# Substitutions in a minibinder against a Flavobacteriaceae lipocalin

A phenylalanine on a loop, set between a run of arginines and a run of acidic residues, distinguished this site on a lipocalin family protein from Flavobacteriaceae. The starting design was a helical minibinder of 84 residues. All structures and binding outcomes here were computed, and none was measured.

Target: MKYYRIILLSFIVIFSSCSNKTENEESNSNLIGNWRFVSETYDGEVLESSECEGEQRISFKNDSTYISTWRPGIPNPPETPPCELEQFSGLFNNNEMKISFFLENDTDFTNPTQTVTILTLSESSLIYQTTRRRSFEDDESTISILTWTKIE

Starting binder: MKKPNLDSEKYSREEVERFLEKYSNAAAAVRALLEKKAAAGEITPEEVEDYAIEAGLAWLEKYGPDPRTDAPPIGQFMAKYLGL

This is the structural model for those sequences.
Amino acid sequence: MKYYRIILLSFIVIFSSCSNKTENEESNSNLIGNWRFVSETYDGEVLESSECEGEQRISFKNDSTYISTWRPGIPNPPETPPCELEQFSGLFNNNEMKISFFLENDTDFTNPTQTVTILTLSESSLIYQTTRRRSFEDDESTISILTWTKIE
Amino acid sequence: MKKPNLDSEKYSREEVERFLEKYSNAAAAVRALLEKKAAAGEITPEEVEDYAIEAGLAWLEKYGPDPRTDAPPIGQFMAKYLGL
């Protein structure tokens, strides 16, 4: 009856199981609501934000519809109000740690226009990763990380 | 649907095609809706690509050549432009 060190290692597995079950309990439930843009990191660099970025929104509804408002994609959009935000809508779903966006008439959820990877989803924070190009002329896209905070 | 209008002072068809290839998921989603219209006899199968190009052209003429954001979901814009 020597060498009880092996028995100590077996107890760690129990704690790992307990901690794994509570991290993202109801991610779809937490996603529902209104989100305000906070920041974007593009290729590891935090992009400069204006007052009008702070007015950007995404609303996820429990009927699987979303509405988003964004600064205009034009080269020199307003930096301060009036921001001239543009509104888009469609369908979404949330499976595991991904949000997929669909055209409004894709009621079978067959052809996502974009899928993003959730990095953080809590009652107050949504952080997701996607890829995008910096400009029309770029042939390669890179990682873009968007941070949102929940508003009611 | 009206006949596709592909006239542009700024962008060639080839430039719009390369742009849509860079956004292939969004473009495919729009084409899928256009293919449903073609199957219903509302447009011809040959017009599906021309409508997708027209909608991509409209996006580029409004926002190009340096779209500021990852955000405007080009597919949603194109579908709205086409009345889909």
């Amino acid at each position: 009856m020597k060498y009880y060190r092996i028995i100590l290692l077996s107890f760690i597995v129990i704690f790992s199981s307990c901690s794994n079950k509570t991290e993202n309990e109801e991610s779809n439930s937490n996603l529902i609501g209104n989100w305000r843009f906070v920041s974007e990191t593009y290729d590891g660099e935090v992009l400069e934000s204006s007052e009008c970025e702070g007015e950007q929104r995404i609303s996820f509804k429990n009927d699987s519809t979303y509405i988003s408002t964004w600064r205009p994609g034009i080269p020199n959009p307003p930096e301060t109000p009036p921001c001239e935000l543009e509104q888009f809508s469609g369908l979404f779903n949330n499976n595991e740690m991904k949000i997929s966006f669909f055209l409004e008439n894709d009621t079978d959820f067959t052809n996502p226009t974009q899928t993003v990877t959730i990095l953080t989803l809590s009652e107050s924070s949504l952080i997701y990763q996607t890829t995008r190009r910096r400009s029309f002329e770029d042939d390669e896209s890179t990682i873009s990380i968007l941070t949102w905070t929940k508003i009611e | 649907m009206k006949k596709p209008n592909l006239d542009s002072e700024k962008y060639s068809r080839e430039e719009v095609e390369r742009f849509l290839e860079k956004y292939s998921n969004a473009a495919a989603a729009v084409r899928a809706l256009l293919e449903k219209k073609a199957a219903a006899g509302e447009i011809t199968p040959e017009e599906v690509e021309d409508y997708a190009i027209e909608a991509g052209l409209a996006w580029l003429e409004k926002y190009g050549p340096d779209p500021r954001t990852d955000a405007p979901p080009i597919g949603q814009f194109m579908a709205k432009y086409l009345g889909l």

Below, substituted residues are the binder's and their contact partners are the target's.

## Trial 1

Four substitutions were made: glutamate 15 to methionine, alanine 29 to valine, threonine 69 to alanine and aspartate 70 to glutamate. Ala29 had rested on Leu103 and Asn111, while Asp70 lay near Glu40.

Relative to the starting design, the set made the predicted interaction much weaker. Met15 reached Phe136, but Glu70 approached both Glu40 and Glu53, so charge repulsion may have contributed.

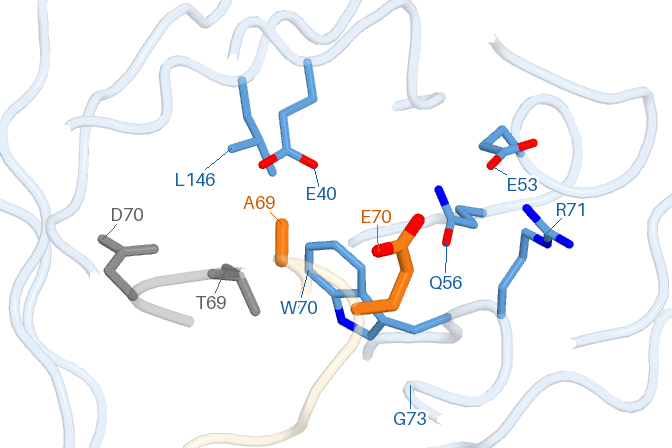
Aspartate 70 to glutamate and threonine 69 to alanine (old gray, overlaid on the new pose; new orange), with target Glu40, Glu53 and Leu146 (blue). These views use one predicted model apiece and draw its polar contacts as dashes; the text goes by what most predictions agree on, which may be fewer bonds.

## Trial 2

This trial combined lysine 22 to aspartate, alanine 26 to asparagine, alanine 71 to leucine and glycine 75 to leucine. Lys22, in helix 1, had hydrogen-bonded to the backbone of Phe136 and Asp138 and formed a salt bridge with Asp139.

With these included, the binder was expected to fall far short of the running best. No reliable pose emerged to explain why.

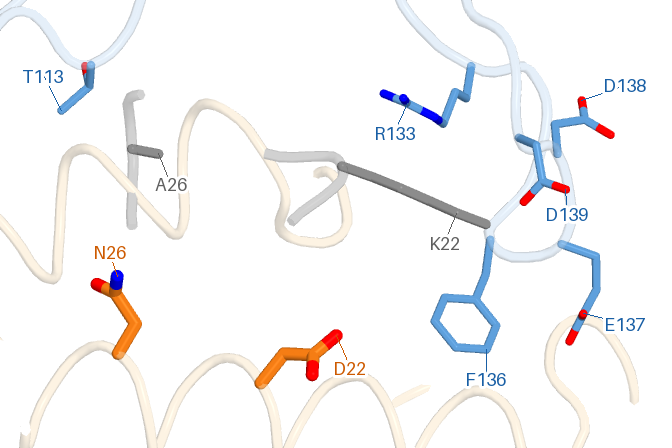
Lysine 22 to aspartate and alanine 26 to asparagine, overlaid on the earlier pose near target Thr113 and Asp139.

## Trial 3

Lysine 22 to aspartate was tried alone, reversing the charge facing Asp139.

Following the substitution, the complex showed impaired predicted binding. Asp22 paired with Arg133 and the binder shifted. That salt bridge apparently could not replace the lost bonds to Phe136, Asp138 and Asp139, whose oxygens suit a positive hydrogen-bond donor.

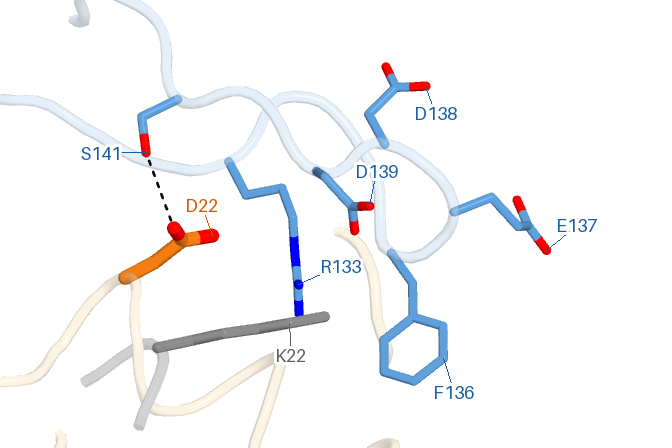
Lysine 22 to aspartate, with target Arg133, Phe136 and Asp139.

## Trial 4

The substitutions were phenylalanine 19 to methionine, alanine 26 to glycine, alanine 29 to glutamine and alanine 71 to glycine. Phe19 had touched Phe136, Ala29 Leu103 and Asn111, and Ala71 Trp70.

With these, the modelled binder held the target far less firmly. The pose moved, and binder residues 29 and 33 both left Leu103. The glycines may also have loosened helices 2 and 4.

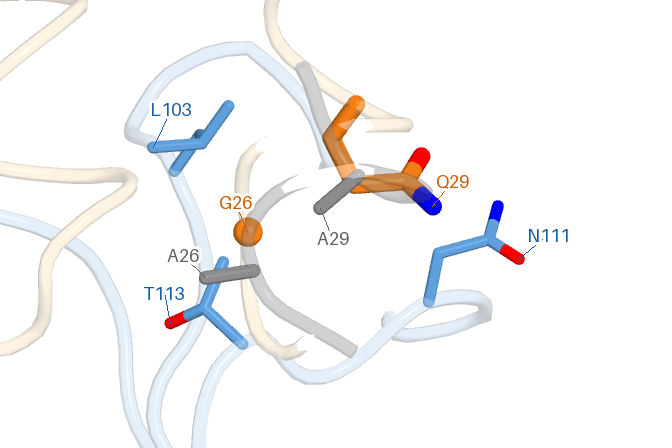
Alanine 29 to glutamine and alanine 26 to glycine, with target Leu103, Asn111 and Thr113.

## Trial 5

Glutamine 76 to isoleucine replaced a helix 4 residue that had hydrogen-bonded to Tyr66, Thr113 and the Phe102 backbone.

The variant seemed, by prediction, to bind more strongly, and it became the running best. Ile76 lay against Phe88 and Ser89, and a shift brought binder Trp59 and Thr69 onto target Trp70. The new packing probably outweighed the lost hydrogen bonds.

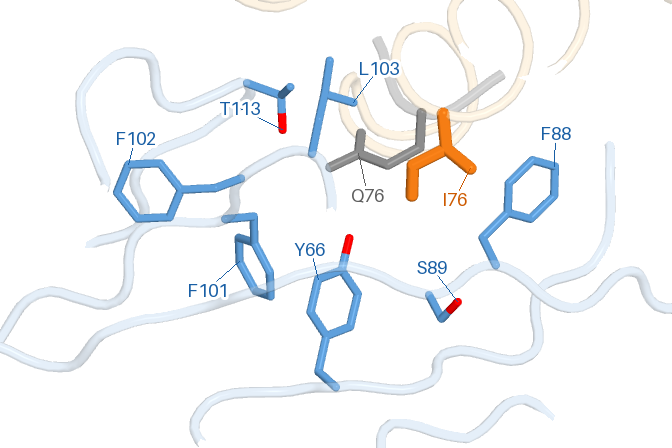
Glutamine 76 to isoleucine, with target Tyr66, Phe88 and Ser89.

## Trial 6

Arginine 18 to lysine changed a helix 1 residue with no lasting target contact.

Relative to the running best, it made the predicted interaction neither stronger nor weaker, and was not kept. Lys18 also found no partner, which likely explained the tie.

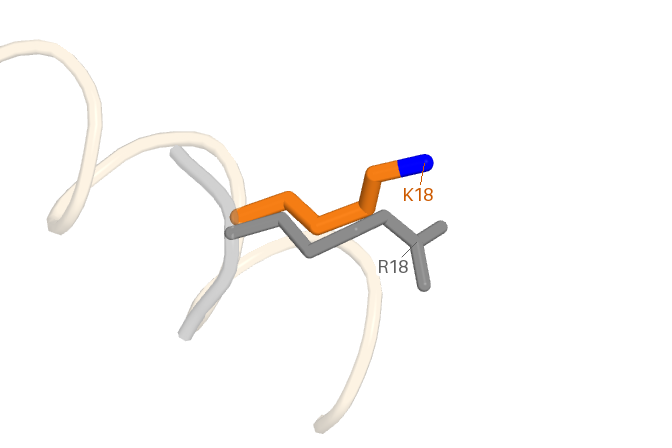
Arginine 18 to lysine, with no target residue close enough to draw.

## Trial 7

Lysine 22 to aspartate came with valine 30 to phenylalanine, proline 67 to isoleucine and arginine 68 to glutamine. Lys22 had still paired with Asp139, and Pro67 had touched Ser135.

As long as it carried these, the binder was expected to underperform by a wide margin. Its placement was uncertain, though trial 3 made Asp22 a plausible contributor.

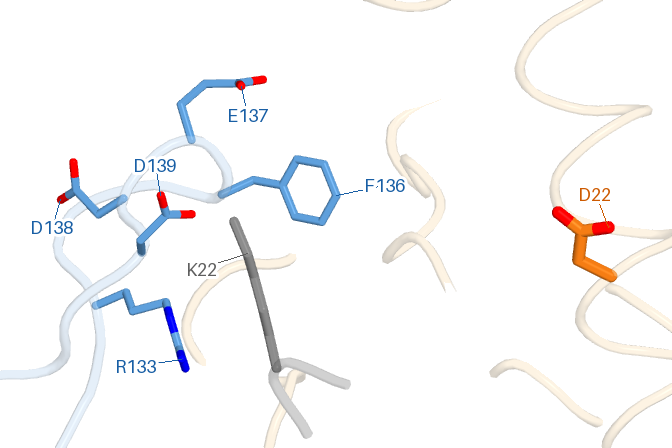
Lysine 22 to aspartate, overlaid on the earlier pose near target Arg133 and Asp139.

## Trial 8

This trial joined arginine 18 to lysine, lysine 22 to arginine, arginine 68 to lysine and proline 73 to glutamine. Lys22 had engaged the Phe136 loop, Arg68 had grazed Gly73 and Arg132, and Pro73 had met Trp70 and Phe88.

Following these substitutions, the complex showed improved computed binding, and all four were carried forward. Arg22 preserved the bonds to Phe136, Asp138 and Asp139, Lys18 reached Phe136, and Lys68 paired with Glu53. Adding contacts while retaining the positive charge at 22 may have helped, but no single substitution could be credited.

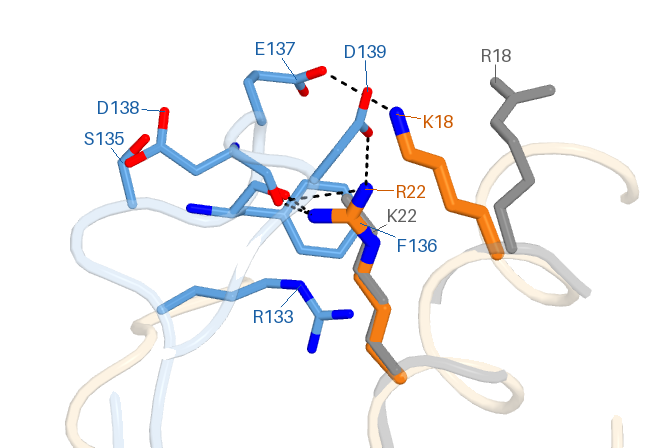
Lysine 22 to arginine and arginine 18 to lysine, with target Phe136 and Asp139.

## Trial 9

Proline 67 to valine altered a loop residue that had leaned on Arg134 and Ser135.

With valine, the modelled binder held the target about as firmly, and the running best stayed. Val67 only brushed the target, but binder Asp66 gained a backbone hydrogen bond with Ile74, perhaps an even trade.

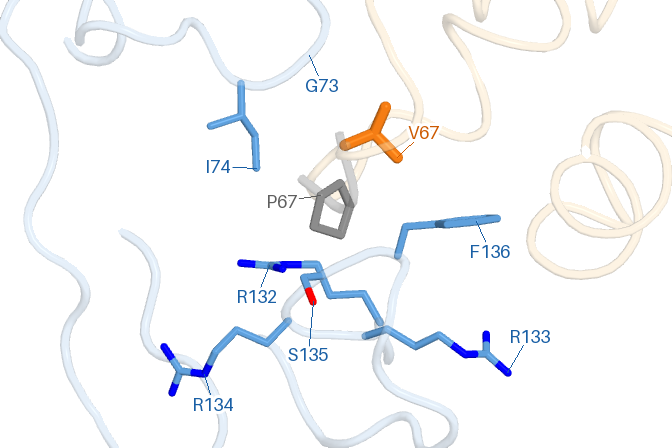
Proline 67 to valine, with target Ile74, Arg134 and Ser135.

## Trial 10

Proline 67 to valine returned alongside alanine 71 to aspartate, proline 72 to leucine and isoleucine 76 to glutamine. Ala71 had skimmed Thr113 and Gln114, Pro72 had touched Phe101 and Gln114, and Ile76 Phe88 and Ser89.

This variant appeared to bind more strongly in the prediction and became the running best. Val67 formed a backbone hydrogen bond with Arg134, the backbones of Asp71 and Leu72 bonded to Gln114, and Leu72 also reached Trp70. The restored Gln76 now hydrogen-bonded to Tyr66, Ser68 and Trp70. Since isoleucine had beaten glutamine in trial 5, the preference at 76 may have depended on its neighbours, or the other substitutions may have covered its cost.

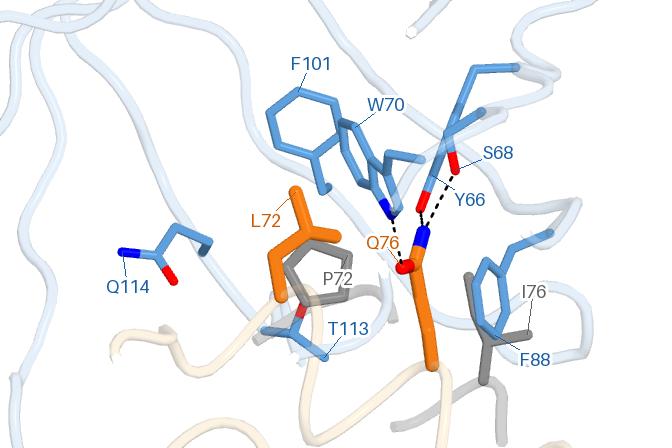
Isoleucine 76 to glutamine and proline 72 to leucine, with target Tyr66, Ser68, Trp70 and Phe101.

## Trial 11

The substitutions were phenylalanine 19 to tyrosine, tyrosine 63 to methionine, aspartate 71 to glutamate and glutamine 76 to glutamate. The old residues had contacted, respectively, Phe136, the Pro72 loop, Gln114 and the strand bearing Ser68.

Relative to the running best, the set left the predicted interaction about level and was dropped. Each replacement kept similar partners, and Glu76 still bonded to Tyr66, Ser68 and Trp70, probably explaining the tolerance.

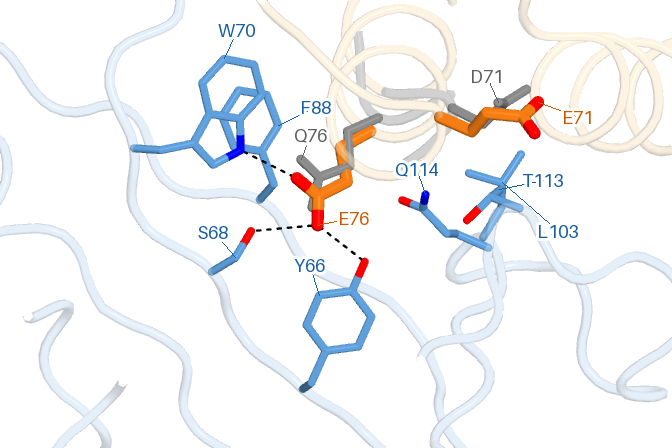
Glutamine 76 to glutamate and aspartate 71 to glutamate, with target Tyr66, Ser68 and Gln114.

## Trial 12

This trial combined arginine 22 to asparagine, alanine 32 to leucine, proline 65 to leucine and aspartate 71 to serine. Arg22 and Pro65 had both bonded to the Phe136 backbone, and Asp71 to Gln114.

With these included, the binder was expected to trail the running best badly. No dependable pose was found, but disturbing two attachments to the same target loop was a possible cause.

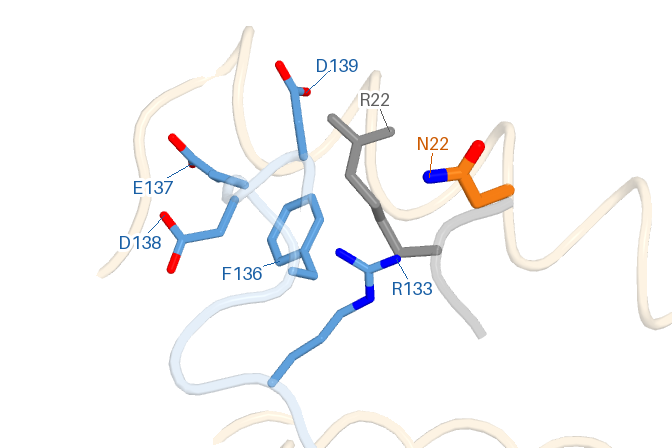
Arginine 22 to asparagine, overlaid on the earlier pose near target Phe136 and Asp139.

## Trial 13

Valine 67 to histidine replaced a residue that had touched Gly73 and Pro75 and bonded to the Arg134 backbone.

Following it, computed binding was essentially unchanged, and valine stayed. His67 lost the Arg134 bond but added Ile74, to which binder Lys68 also bonded. The binder's loop seemed able to swap partners at little cost.

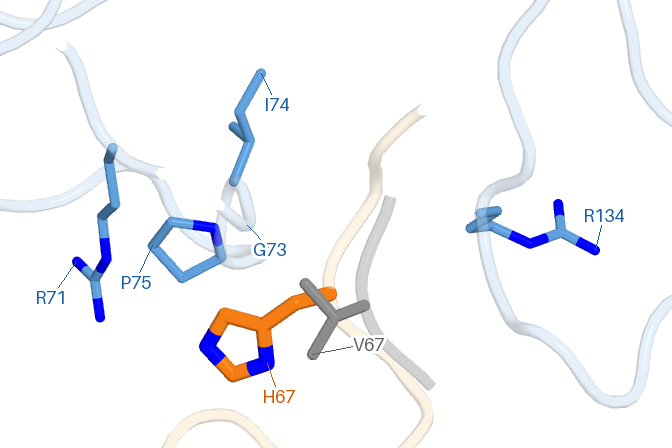
Valine 67 to histidine, with target Gly73, Ile74 and Pro75.

## Trial 14

The variant carried lysine 18 to arginine, aspartate 70 to tyrosine, leucine 72 to lysine and alanine 79 to glycine. Lys18 had touched Phe136, Asp70 had paired with Arg132, Leu72 had met Trp70 and Phe101, and Ala79 Leu103.

With these, the modelled binder held the target less firmly. Tyr70 gained hydrogen bonds to Glu40, Arg132 and Ser144, but the salt bridge vanished and Gly79 left Leu103. Placing charged Lys72 against Phe88 and Phe101 may also have been costly.

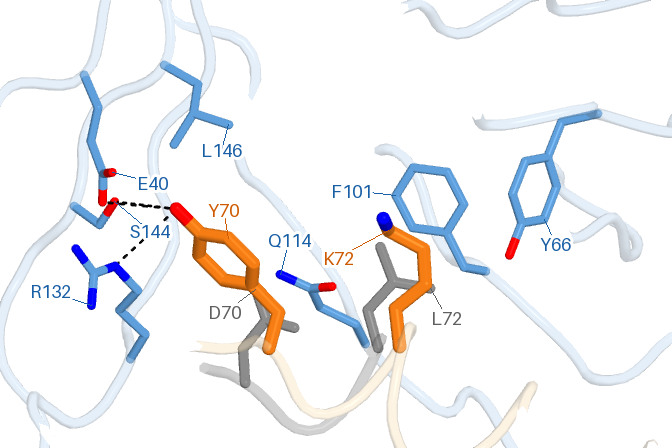
Aspartate 70 to tyrosine and leucine 72 to lysine, with target Glu40, Phe101 and Arg132.

## Trial 15

Phenylalanine 19 to arginine accompanied aspartate 66 to tyrosine, aspartate 70 to leucine and leucine 84 to lysine. The original partners had included Phe136, Ser135, Arg132 and Asn105, respectively.

The variant seemed, by prediction, to bind far less strongly than the running best. Arg19 paired with Glu137, but the polar links from the other three positions disappeared, and binder Lys18 and Arg22 stopped packing against Phe136. These losses probably added up.

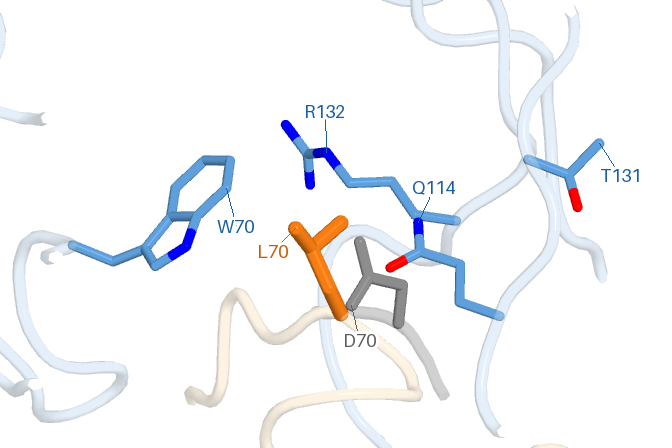
Aspartate 70 to leucine, with target Trp70, Gln114 and Arg132.

## Trial 16

The substitutions were alanine 29 to glutamine, alanine 32 to asparagine, aspartate 70 to serine and glutamine 76 to aspartate. Both alanines had sat near Asn111, Asp70 had paired with Arg132, and Gln76 had bonded to Tyr66, Ser68 and Trp70.

Relative to the running best, they made the computed interaction much weaker. Ser70 bonded to Gln114 but gave up the salt bridge. Asp76 turned to the Ser89 backbone, probably too short for the partners that glutamine and glutamate could reach.

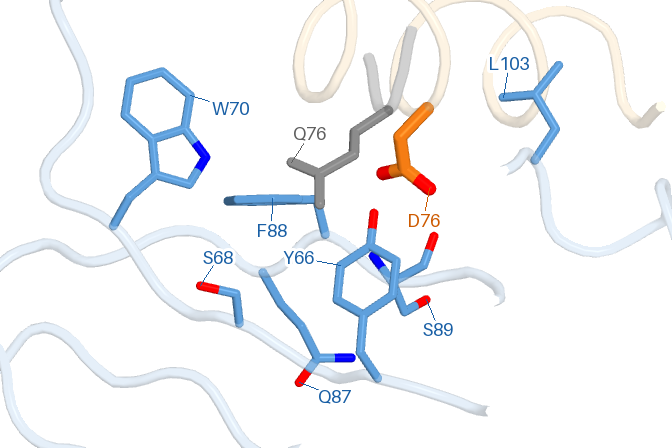
Glutamine 76 to aspartate, with target Tyr66, Ser68, Trp70 and Ser89.

## Trial 17

This trial joined arginine 22 to serine, alanine 26 to aspartate, leucine 72 to asparagine and glutamine 76 to glutamate. Arg22 had paired with Asp139, while Leu72 and Gln76 had both contacted Trp70.

As long as these were present, the binder was expected to underperform the running best. Ser22 lost the salt bridge, Asn72 made only glancing contacts, and Glu76 hydrogen-bonded to Tyr66 alone. Since trial 11 had tolerated Glu76, positions 22 and 72 were likelier causes.

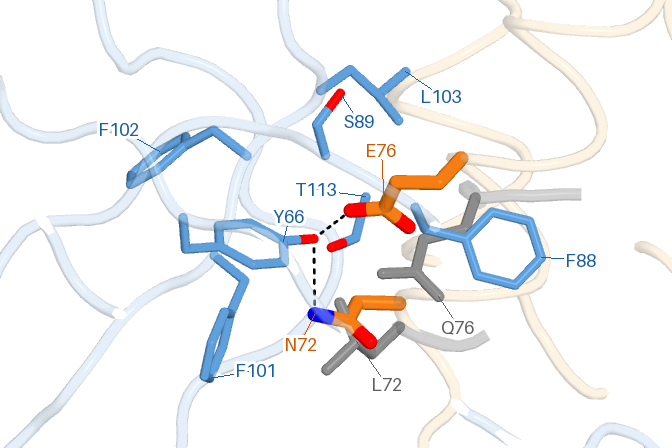
Glutamine 76 to glutamate and leucine 72 to asparagine, with target Tyr66, Phe88 and Phe101.

## Trial 18

Glutamate 15 to leucine changed a helix 1 residue that had only grazed Phe136.

Following it, the complex showed about the same predicted binding, and it was not kept. Leu15 settled against Phe136, perhaps adding little because other binder residues already covered that ring.

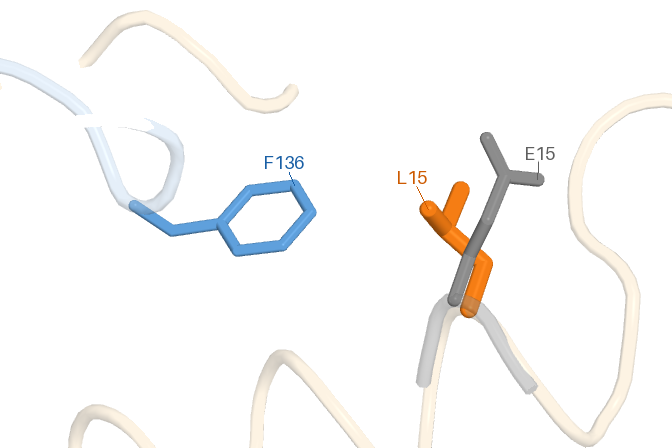
Glutamate 15 to leucine, with target Phe136.

## The best design

The trial 10 design, built on trials 5 and 8, was best overall and was predicted to bind far better than the start. It differed from the start by Lys18, Arg22, Val67, Lys68, Asp71, Leu72 and Gln73.

Final binder: MKKPNLDSEKYSREEVEKFLERYSNAAAAVRALLEKKAAAGEITPEEVEDYAIEAGLAWLEKYGPDVKTDDLQIGQFMAKYLGL

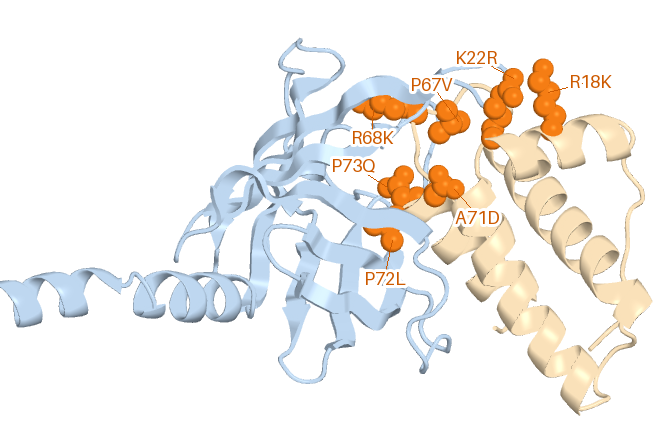
The final complex, with the target pale blue, the binder pale orange and side chains differing from the start as orange spheres.

## What the target wanted

The predictions favored a long, positive side chain at binder position 22, facing target Asp139 and the neighbouring backbone. Binder Phe19, Tyr23, Leu60 and Pro65 supplied aromatic and aliphatic packing around target Phe136.

In the final pose, the favored binder combination was aspartate at 70 for target Arg132, leucine at 72 for Trp70 and Phe101, and glutamine or glutamate at 76 for Tyr66, Ser68 and Trp70. These preferences were inferred from grouped substitutions, and isoleucine had suited 76 in an earlier pose. Binder positions 15, 18 and 67 tolerated the single substitutions tried.

The clearest thing to avoid was aspartate at 22. Less certainly, the predictions disfavored short neutral residues there, polar or charged residues at 72, aspartate at 76, replacing Asp70, enlarging Ala29 and putting glycine into the interface helices.